A tyrosine, set in a helix next to a proline, is the landmark of this site on the target, a PadR family transcriptional regulator from Hungatella. The binder is a 63-residue minibinder with three helices. Every structure here is predicted, and every binding outcome is inferred from those predictions rather than measured.

Target sequence: MKYNKELLKGTTPMLVLTLLSTKDMYGYEIIKKMEEISNYSLSVKQGSLYPILHNLEEDGCLVAYWEETNSDRKKKFYHITDLGLKKLDYLINEWNHYSESIYSVINRKKIYD

Starting binder: MDEELFEENKDIFEEAYRLMAKFIDNEEARMVAKIFGKAIEKGDALEALDVAEAFLAEYEEQQ

Backbone model:
Amino acid sequence: MKYNKELLKGTTPMLVLTLLSTKDMYGYEIIKKMEEISNYSLSVKQGSLYPILHNLEEDGCLVAYWEETNSDRKKKFYHITDLGLKKLDYLINEWNHYSESIYSVINRKKIYD
Amino acid sequence: MDEELFEENKDIFEEAYRLMAKFIDNEEARMVAKIFGKAIEKGDALEALDVAEAFLAEYEEQQ
């Protein structure tokens, strides 16, 4: 299933912070984990992810470090900061309230048909 | 200085530059290219290589 680009773009920061709240990851790992958890219904391209990670790092929500993986060259890992955890909590609460509002409108269709 | 890393991965940087020019009309590609350009200006070869490889992984098969 392919979701609307603007909807996916608006929720991706929340999903990235959620994944990084479990452990430090590098960009490709974030993409693969997001796909796995969503049963491959969500897919974020590298081109969309990289600006999001950059912005979160500039905002102080992530810190980055370089670490070697098993096979070769150093990868850029991201660690969620305390500020990032606070932003995550805010984004999740905002999403919960937003989604409830949306369903309230959608579910009233039965009355107005 | 990260000059050795730039030289060792010259082909990767050259291909990334080429594809960035090809995809100049794509907004997301331009944002990644801007991040790449800043890394190059700073001489941060690890960051530049990381961005270049991410760009290639995304756009190389779309040409």
């Amino acid at each position: 299933m392919k979701y609307n680009k603007e909807l996916l773009k608006g929720t991706t920061p929340m999903l990235v912070l959620t994944l990084l709240s479990t452990k430090d990851m590098y960009g490709y790992e974030i993409i693969k984990k997001m796909e796995e958890i969503s049963n491959y219904s969500l897919s974020v391209k590298q081109g969309s992810l990289y600006p999001i990670l950059h912005n979160l790092e500039e905002d102080g929500c992530l810190v980055a470090y370089w670490e070697e993986t098993n096979s070769d060259r150093k990868k850029k890992f991201y660690h969620i900061t305390d500020l990032g955890l606070k932003k995550l909590d805010y984004l999740i609460n905002e999403w919960n309230h937003y989604s409830e509002s949306i369903y309230s409108v959608i579910n009233r269709k039965k009355i107005y048909d | 200085m990260d000059e050795e890393l730039f030289e060792e991965n010259k082909d990767i940087f050259e291909e990334a530059y080429r594809l960035m020019a090809k995809f100049i009309d794509n907004e997301e590609a331009r944002m990644v290219a801007k991040i790449f350009g800043k890394a190059i200006e700073k001489g941060d070869a690890l960051e530049a290589l990381d961005v270049a490889e991410a760009f290639l992984a995304e756009y190389e098969e779309q040409q």

Mutations are always in the binder, and their contact partners belong to the target.

## Trial 1: Two methionines

Leu49→Met/Glu53→Met alters helix 3. The starting design has no reliable docked position, so its residues have no assignable contacts. The variant is predicted to associate less readily than the start. It also lacks a settled position, leaving the loss unexplained.

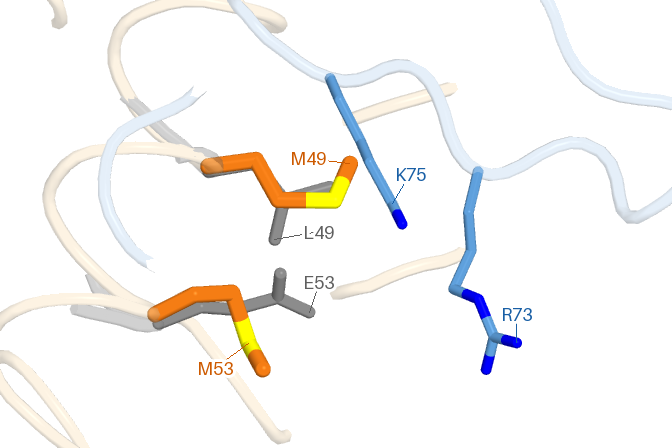
Leu49→Met/Glu53→Met near target Arg73 and Lys75, with old side chains gray, new ones orange and target residues blue. Each close-up shows one of several predicted models, with close polar atoms joined by dashes; the text counts only contacts that most of the models share.

## Trial 2: Two glutamates

Glu53→Lys/Glu58→Asp reverses one charge and shortens another acid on helix 3. Modelled binding moves neither up nor down appreciably. Docking stays uncertain, and the start remains the running best.

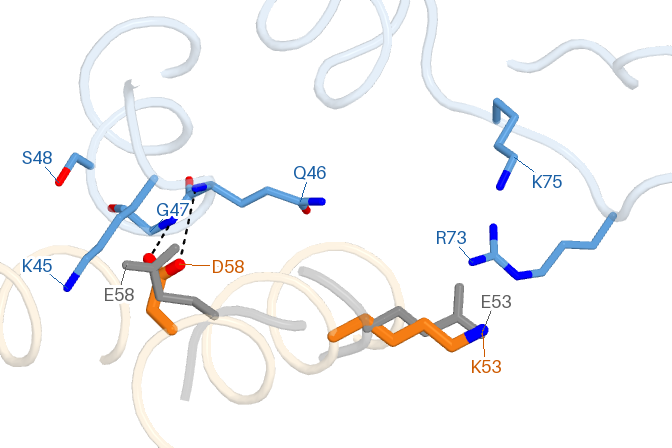
Glu53→Lys/Glu58→Asp near target Lys45, Ser48 and Arg73.

## Trial 3: Hydrophobics on helix 3

Leu49→Trp/Asp50→Val/Tyr59→Ile makes helix 3 greasier. Judged against the running best, it confers diminished predicted binding. The added hydrophobic surface yields no defined interface.

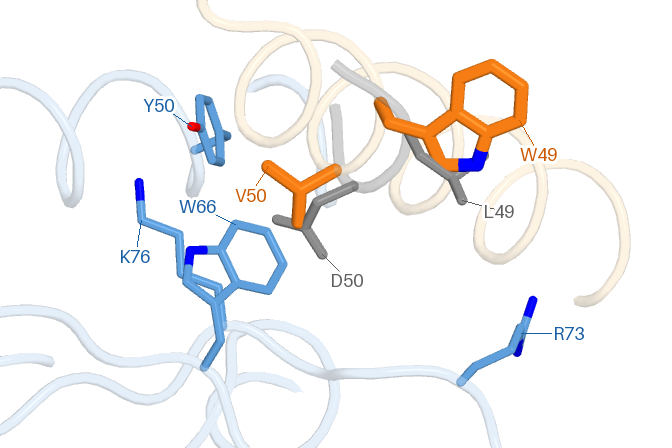
Leu49→Trp/Asp50→Val near target Tyr50, Trp66 and Arg73.

## Trial 4: Two fewer acids

Glu28→Gln/Asp50→Leu removes a negative charge from each of helices 2 and 3. This is a roughly neutral change for computed binding. The binder still has no clear placement, and neither mutation is kept.

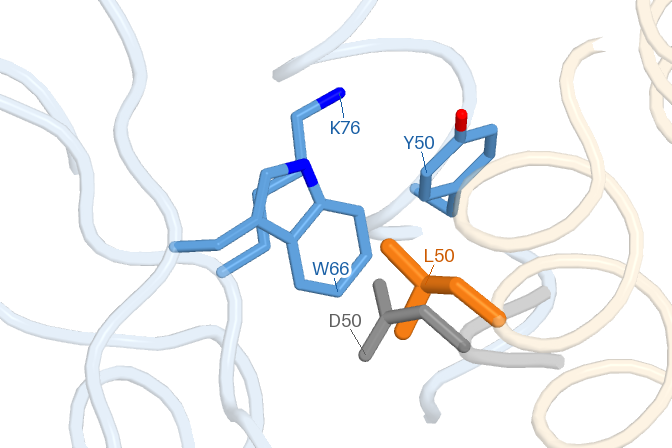
Asp50→Leu near target Tyr50, Trp66 and Lys76.

## Trial 5: Moving a charge

Leu46→Glu/Asp50→Gly shifts an acid one turn along helix 3. The variant is expected to associate less readily than the running best. There are no trustworthy contacts to read, though glycine may loosen the helix.

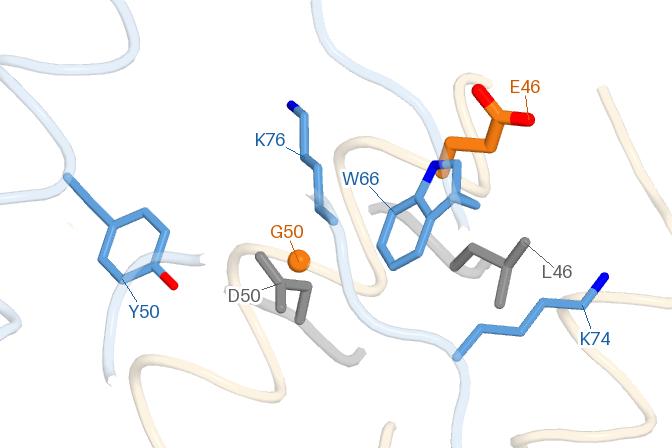
Leu46→Glu/Asp50→Gly near target Tyr50, Trp66 and Lys74.

## Trial 6: Glycine and methionine

Val32→Gly/Leu46→Met removes a side chain from helix 2 and puts a flexible one on helix 3. Per the model, binding moves downward. With docking unresolved, the cause is unclear.

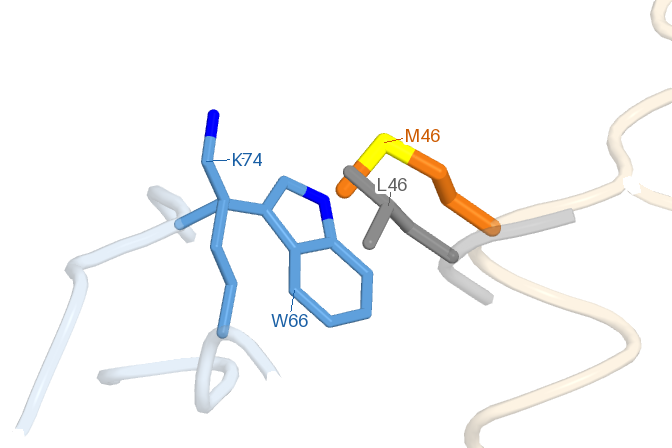
Leu46→Met near target Trp66 and Lys74.

## Trial 7: A face of helix 2

Glu28→Val/Met31→Gln/Val32→Asn changes three neighbours, again without assignable partners. It confers improved predicted binding and becomes the running best.

The binder now docks in a defined way. Its Asn32 hydrogen-bonds to the backbone of target Gly47 and, along with Gln31, rests against target Pro51. Val28 only grazes target Gly47 and Ser48. Glycine leaves its backbone accessible, so an amide reaching it plausibly fixes the binder's register, although the three mutations share the credit.

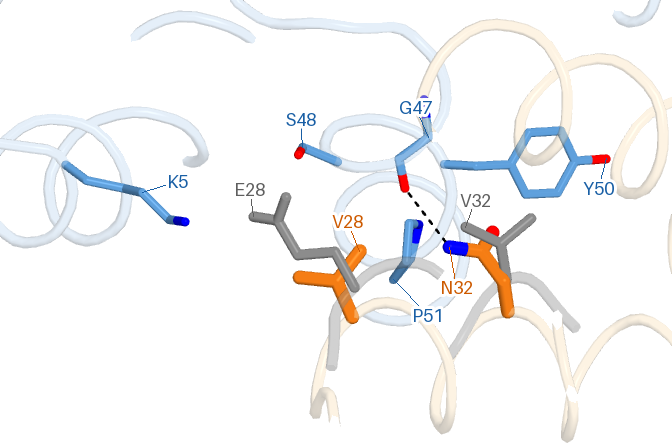
Glu28→Val/Val32→Asn near target Gly47, Ser48 and Pro51.

## Trial 8: Loop and rim

In Ile24→Ala/Ala57→Asp, the loop isoleucine has no lasting partner, while Ala57 brushes target Gln46. The pair is an improvement for modelled binding and is carried forward. Ala24 still has no steady partner and Asp57 only skims Gln46, so contacts do not explain the gain. Extra negative charge may suit this lysine-rich site.

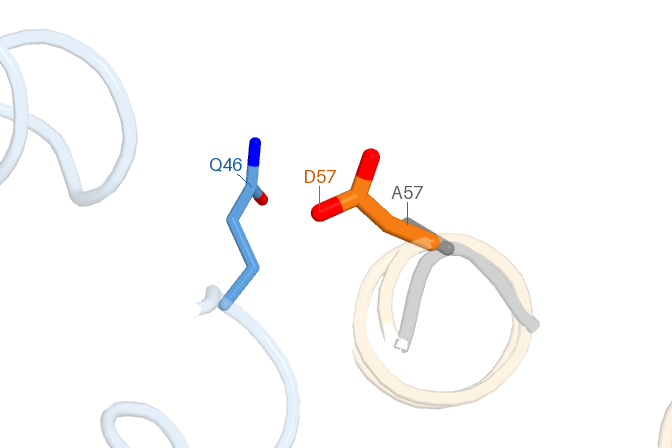
Ala57→Asp beside target Gln46.

## Trial 9: The middle of helix 3

Leu49→Asp/Asp50→Trp replaces a leucine lying against target Arg73 and an aspartate that hydrogen-bonds to target Tyr50 while touching both it and Trp66. The variant is predicted to associate far less readily, and defined docking is lost. Tryptophan probably crowds the two aromatics and cannot reproduce the aspartate's hydrogen bond, though losing the leucine may also matter.

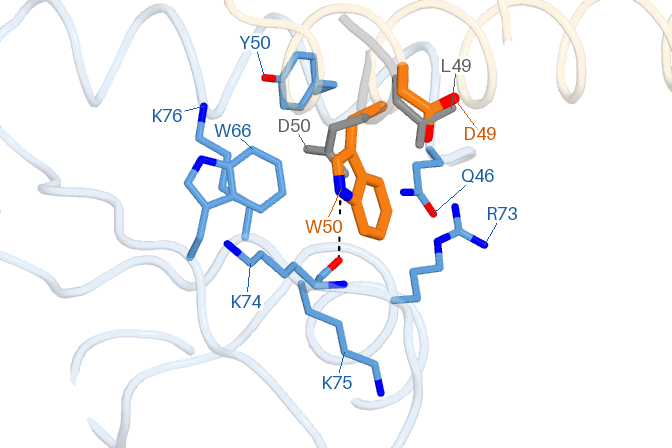
Leu49→Asp/Asp50→Trp near target Tyr50, Trp66 and Arg73.

## Trial 10: Three longer side chains

Ile35→Tyr/Asp50→Glu/Asp57→Glu enlarges an isoleucine nestled against target Tyr50, Pro51 and His54, the aspartate bonded to that tyrosine, and the aspartate near target Gln46. Computed binding moves sharply downward. No dependable complex remains, suggesting that this interface has little room for added length.

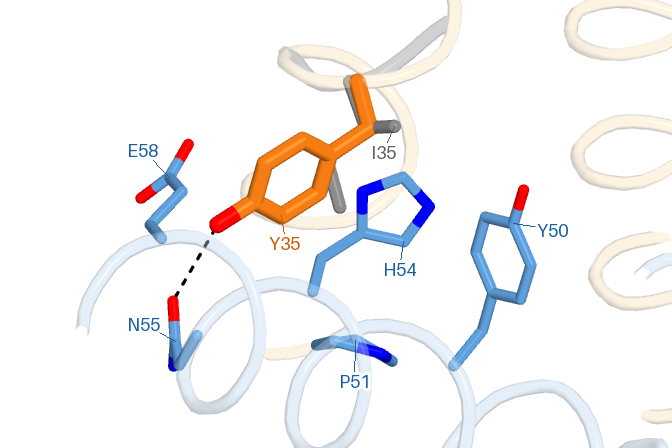
Ile35→Tyr near target Tyr50, Pro51 and His54.

## Trial 11: The start of helix 3

Leu46→Tyr/Glu47→Asn changes a leucine on target Trp66 and a glutamate that salt-bridges target Lys76 while packing against and hydrogen-bonding to target Tyr50. It confers diminished predicted binding. Tyr46 still meets Trp66, but Asn47 makes only a hydrogen bond to Lys76. Losing the charge pair and the Tyr50 contacts is the likely cost.

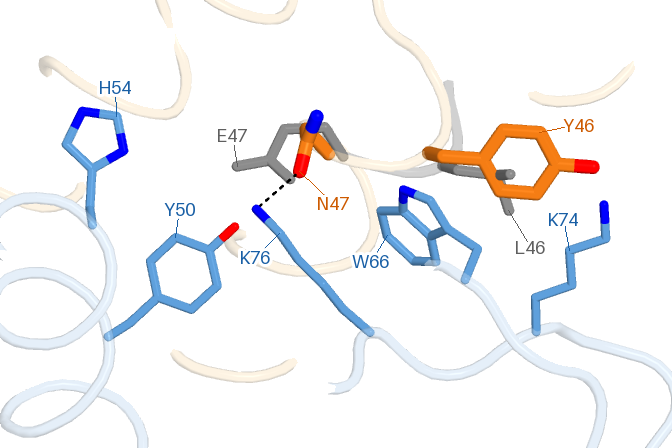
Leu46→Tyr/Glu47→Asn near target Tyr50, Trp66 and Lys76.

## Trial 12: Acids at either end

Glu47→Lys/Glu58→Ala replaces that same glutamate and another that lies against target Lys45, Gly47 and Ser48. Binder Glu58 hydrogen-bonds to the backbone of the latter two and to the serine side chain. The pair is a major setback for modelled binding, leaving no credible placement. Lys47 would presumably repel target Lys76, and alanine cannot replace Glu58's hydrogen bonds.

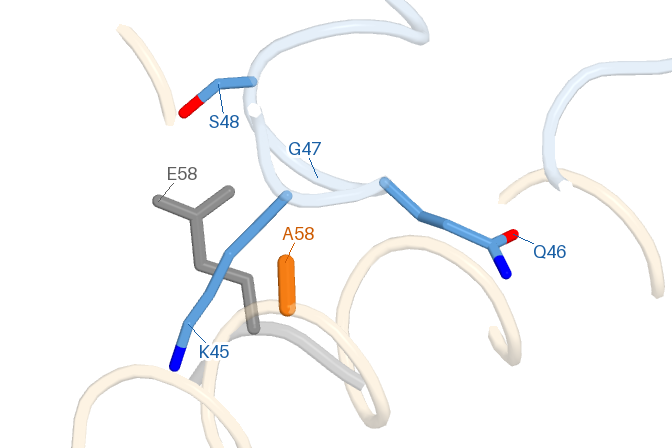
Glu58→Ala, laid onto the earlier design's pose, near target Lys45, Gly47 and Ser48.

## Trial 13: Branched side chains

Asn32→Ile/Leu46→Thr exchanges the amide bonded to target Gly47 and the leucine on target Trp66. The variant is expected to associate less readily than the running best. Ile32 sits against target Gly47 and Pro51 without the hydrogen bond, and Thr46 still reaches Trp66. Packing alone seems a poor substitute for that bond, though threonine also offers less hydrophobic surface.

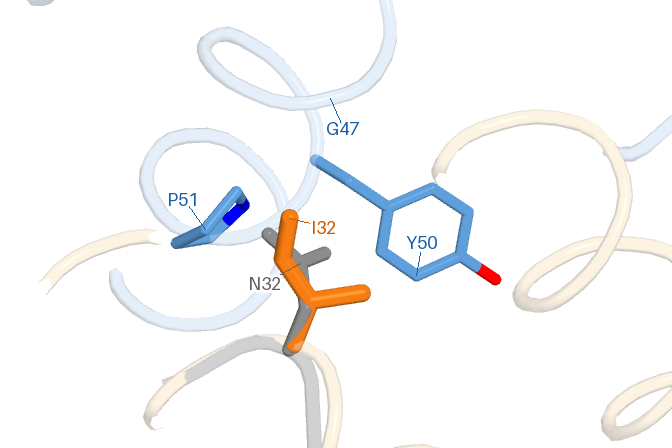
Asn32→Ile near target Gly47, Tyr50 and Pro51.

## Trial 14: Around the tyrosine

Asn32→Thr/Ile35→Tyr/Glu47→Ile alters the partner of target Gly47 and two residues touching target Tyr50. Per the model, binding falls steeply, and the docking becomes indeterminate. Lost polar bonds and crowding probably combine; Tyr35 accompanies a similar collapse in trial 10, but is never tested alone.

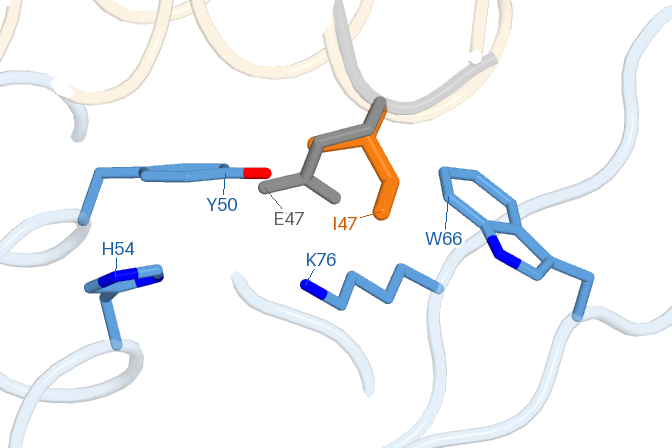
Glu47→Ile, laid onto the earlier design's pose, near target Tyr50 and Lys76.

## Trial 15: Prolines and a leucine

Leu46→Pro/Glu47→Pro/Glu53→Leu replaces partners of target Trp66, Tyr50 and Lys76, plus Glu53, which salt-bridges target Arg73. It confers greatly diminished predicted binding, with no reliable complex. Consecutive prolines may distort the start of helix 3, and neither salt bridge can form.

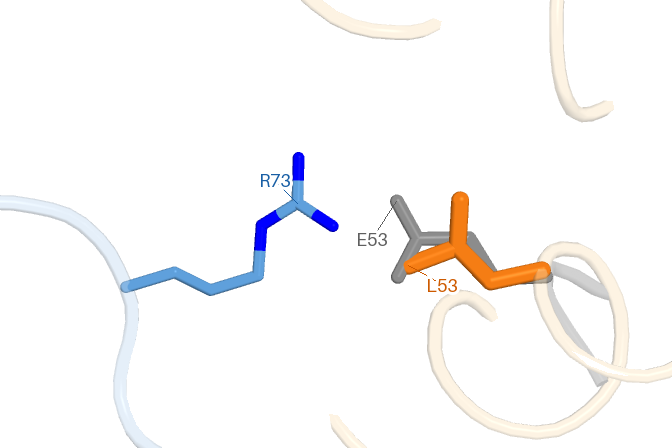
Glu53→Leu, laid onto the earlier design's pose, near target Arg73.

## Trial 16: An asparagine and two leucines

Asn9→Asp/Leu46→Glu/Leu49→Tyr changes an asparagine grazing target Arg73 and the leucines on target Trp66 and Arg73. This is a setback for computed binding. Asp9 has no steady partner, Glu46 and Tyr49 keep the leucines' partners, and binder Glu61 newly meets target Lys45. The contacts explain little, though glutamate may suit an indole less well than leucine does.

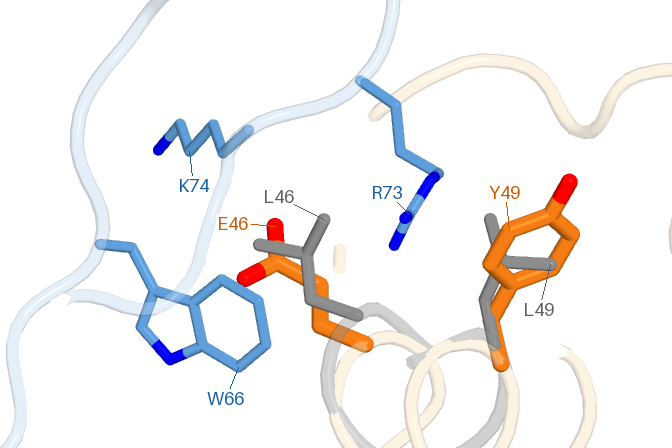
Leu46→Glu/Leu49→Tyr near target Trp66, Arg73 and Lys74.

## Trial 17: Around the first loop

Ala21→Lys/Asn26→Asp changes residues in helix 1 and the following loop, neither in steady contact with the target. The variant is predicted to associate far more readily and becomes the running best. The new residues have no steady partners either, so any explanation is indirect. Lysine near the end of helix 1 and aspartate just before helix 2 could complement the helix dipoles and steady the fold.

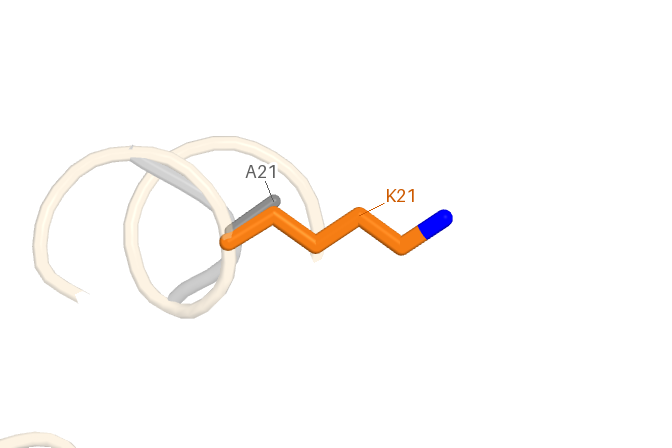
Ala21→Lys, with no target residue close enough to draw.

## Trial 18: Beside the glycine

Asn32→His/Ala54→Leu enlarges two residues hydrogen-bonded to target Gly47. Ala54 bonds through its backbone and also fits against target Gln46 and Tyr50. Modelled binding drops far below the running best, and no clear docking survives. The backbones probably approach too closely here to admit larger side chains.

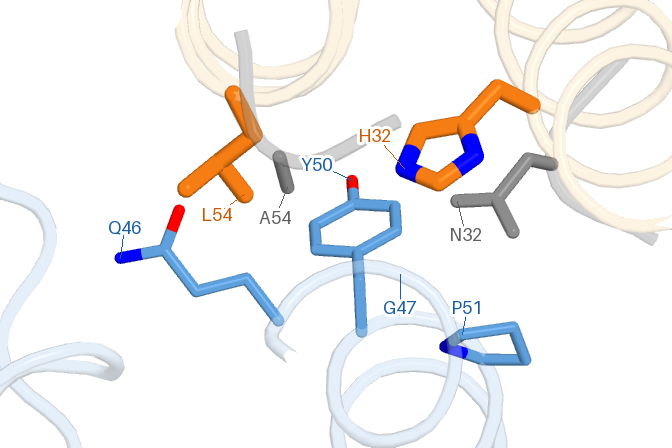
Asn32→His/Ala54→Leu near target Gln46, Gly47, Tyr50 and Pro51.

## Trial 19: Two aromatics

Glu47→Tyr/Phe55→Trp replaces the glutamate linking target Tyr50 and Lys76, and a phenylalanine just brushing target Gly47. It confers much diminished predicted binding, and the placement becomes uncertain. Added bulk may contribute, but every variant lacking Glu47 fares worse, which points toward the missing carboxylate.

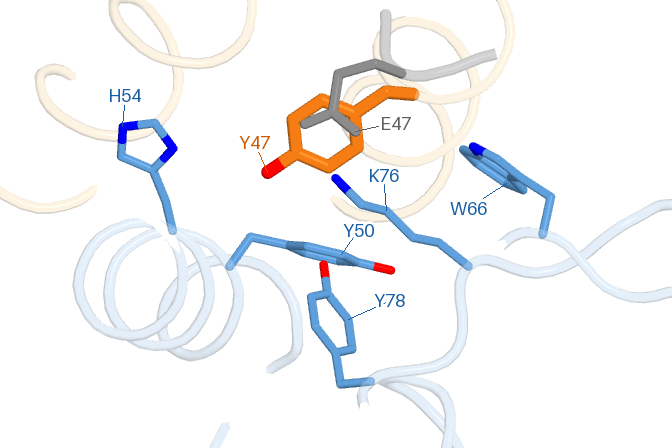
Glu47→Tyr near target Tyr50, His54, Trp66 and Lys76.

## What the target favors

The overall best is the trial 17 design, predicted to bind far better than the start and through a confidently modelled interface. It carries Ala21→Lys/Ile24→Ala/Asn26→Asp/Glu28→Val/Met31→Gln/Val32→Asn/Ala57→Asp.

Final binder: MDEELFEENKDIFEEAYRLMKKFADDEVARQNAKIFGKAIEKGDALEALDVAEAFLDEYEEQQ

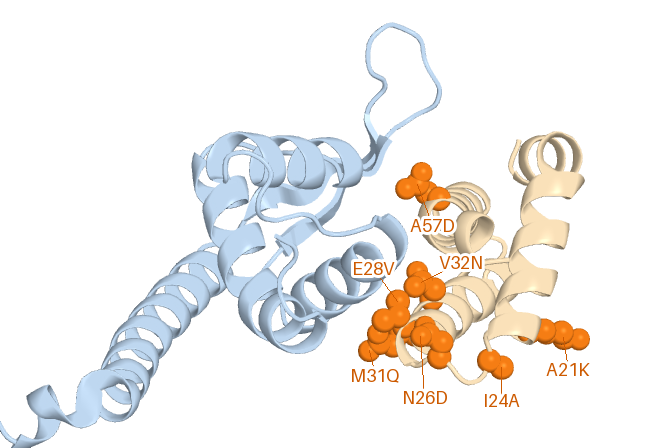
The final complex, with the target pale blue, the binder pale orange and side chains that differ from the start as orange spheres.

The predictions favor a binder that surrounds target Tyr50, with hydrogen bonds from the acids Glu47 and Asp50 and aliphatic packing from Ile35, Val51 and a small Ala54. The target's backbone at Gly47 and Ser48 takes polar partners, the amide of Asn32 and the carboxylate of Glu58, while binder Gln31 covers target Pro51. Leucines at 46 and 49 suit target Trp66 and Arg73, and binder Glu27, Glu47 and Glu53 pair with target Lys9, Lys76 and Arg73, respectively.

Because mutations always come in groups, each positional preference is an inference. Taken together, the predictions disfavor extra bulk at binder positions 35, 50 and 54, loss of the amide at 32 or the interface acids, and prolines in helix 3. They favor keeping that snug, partly polar core intact while tuning the rim and the region around the first loop.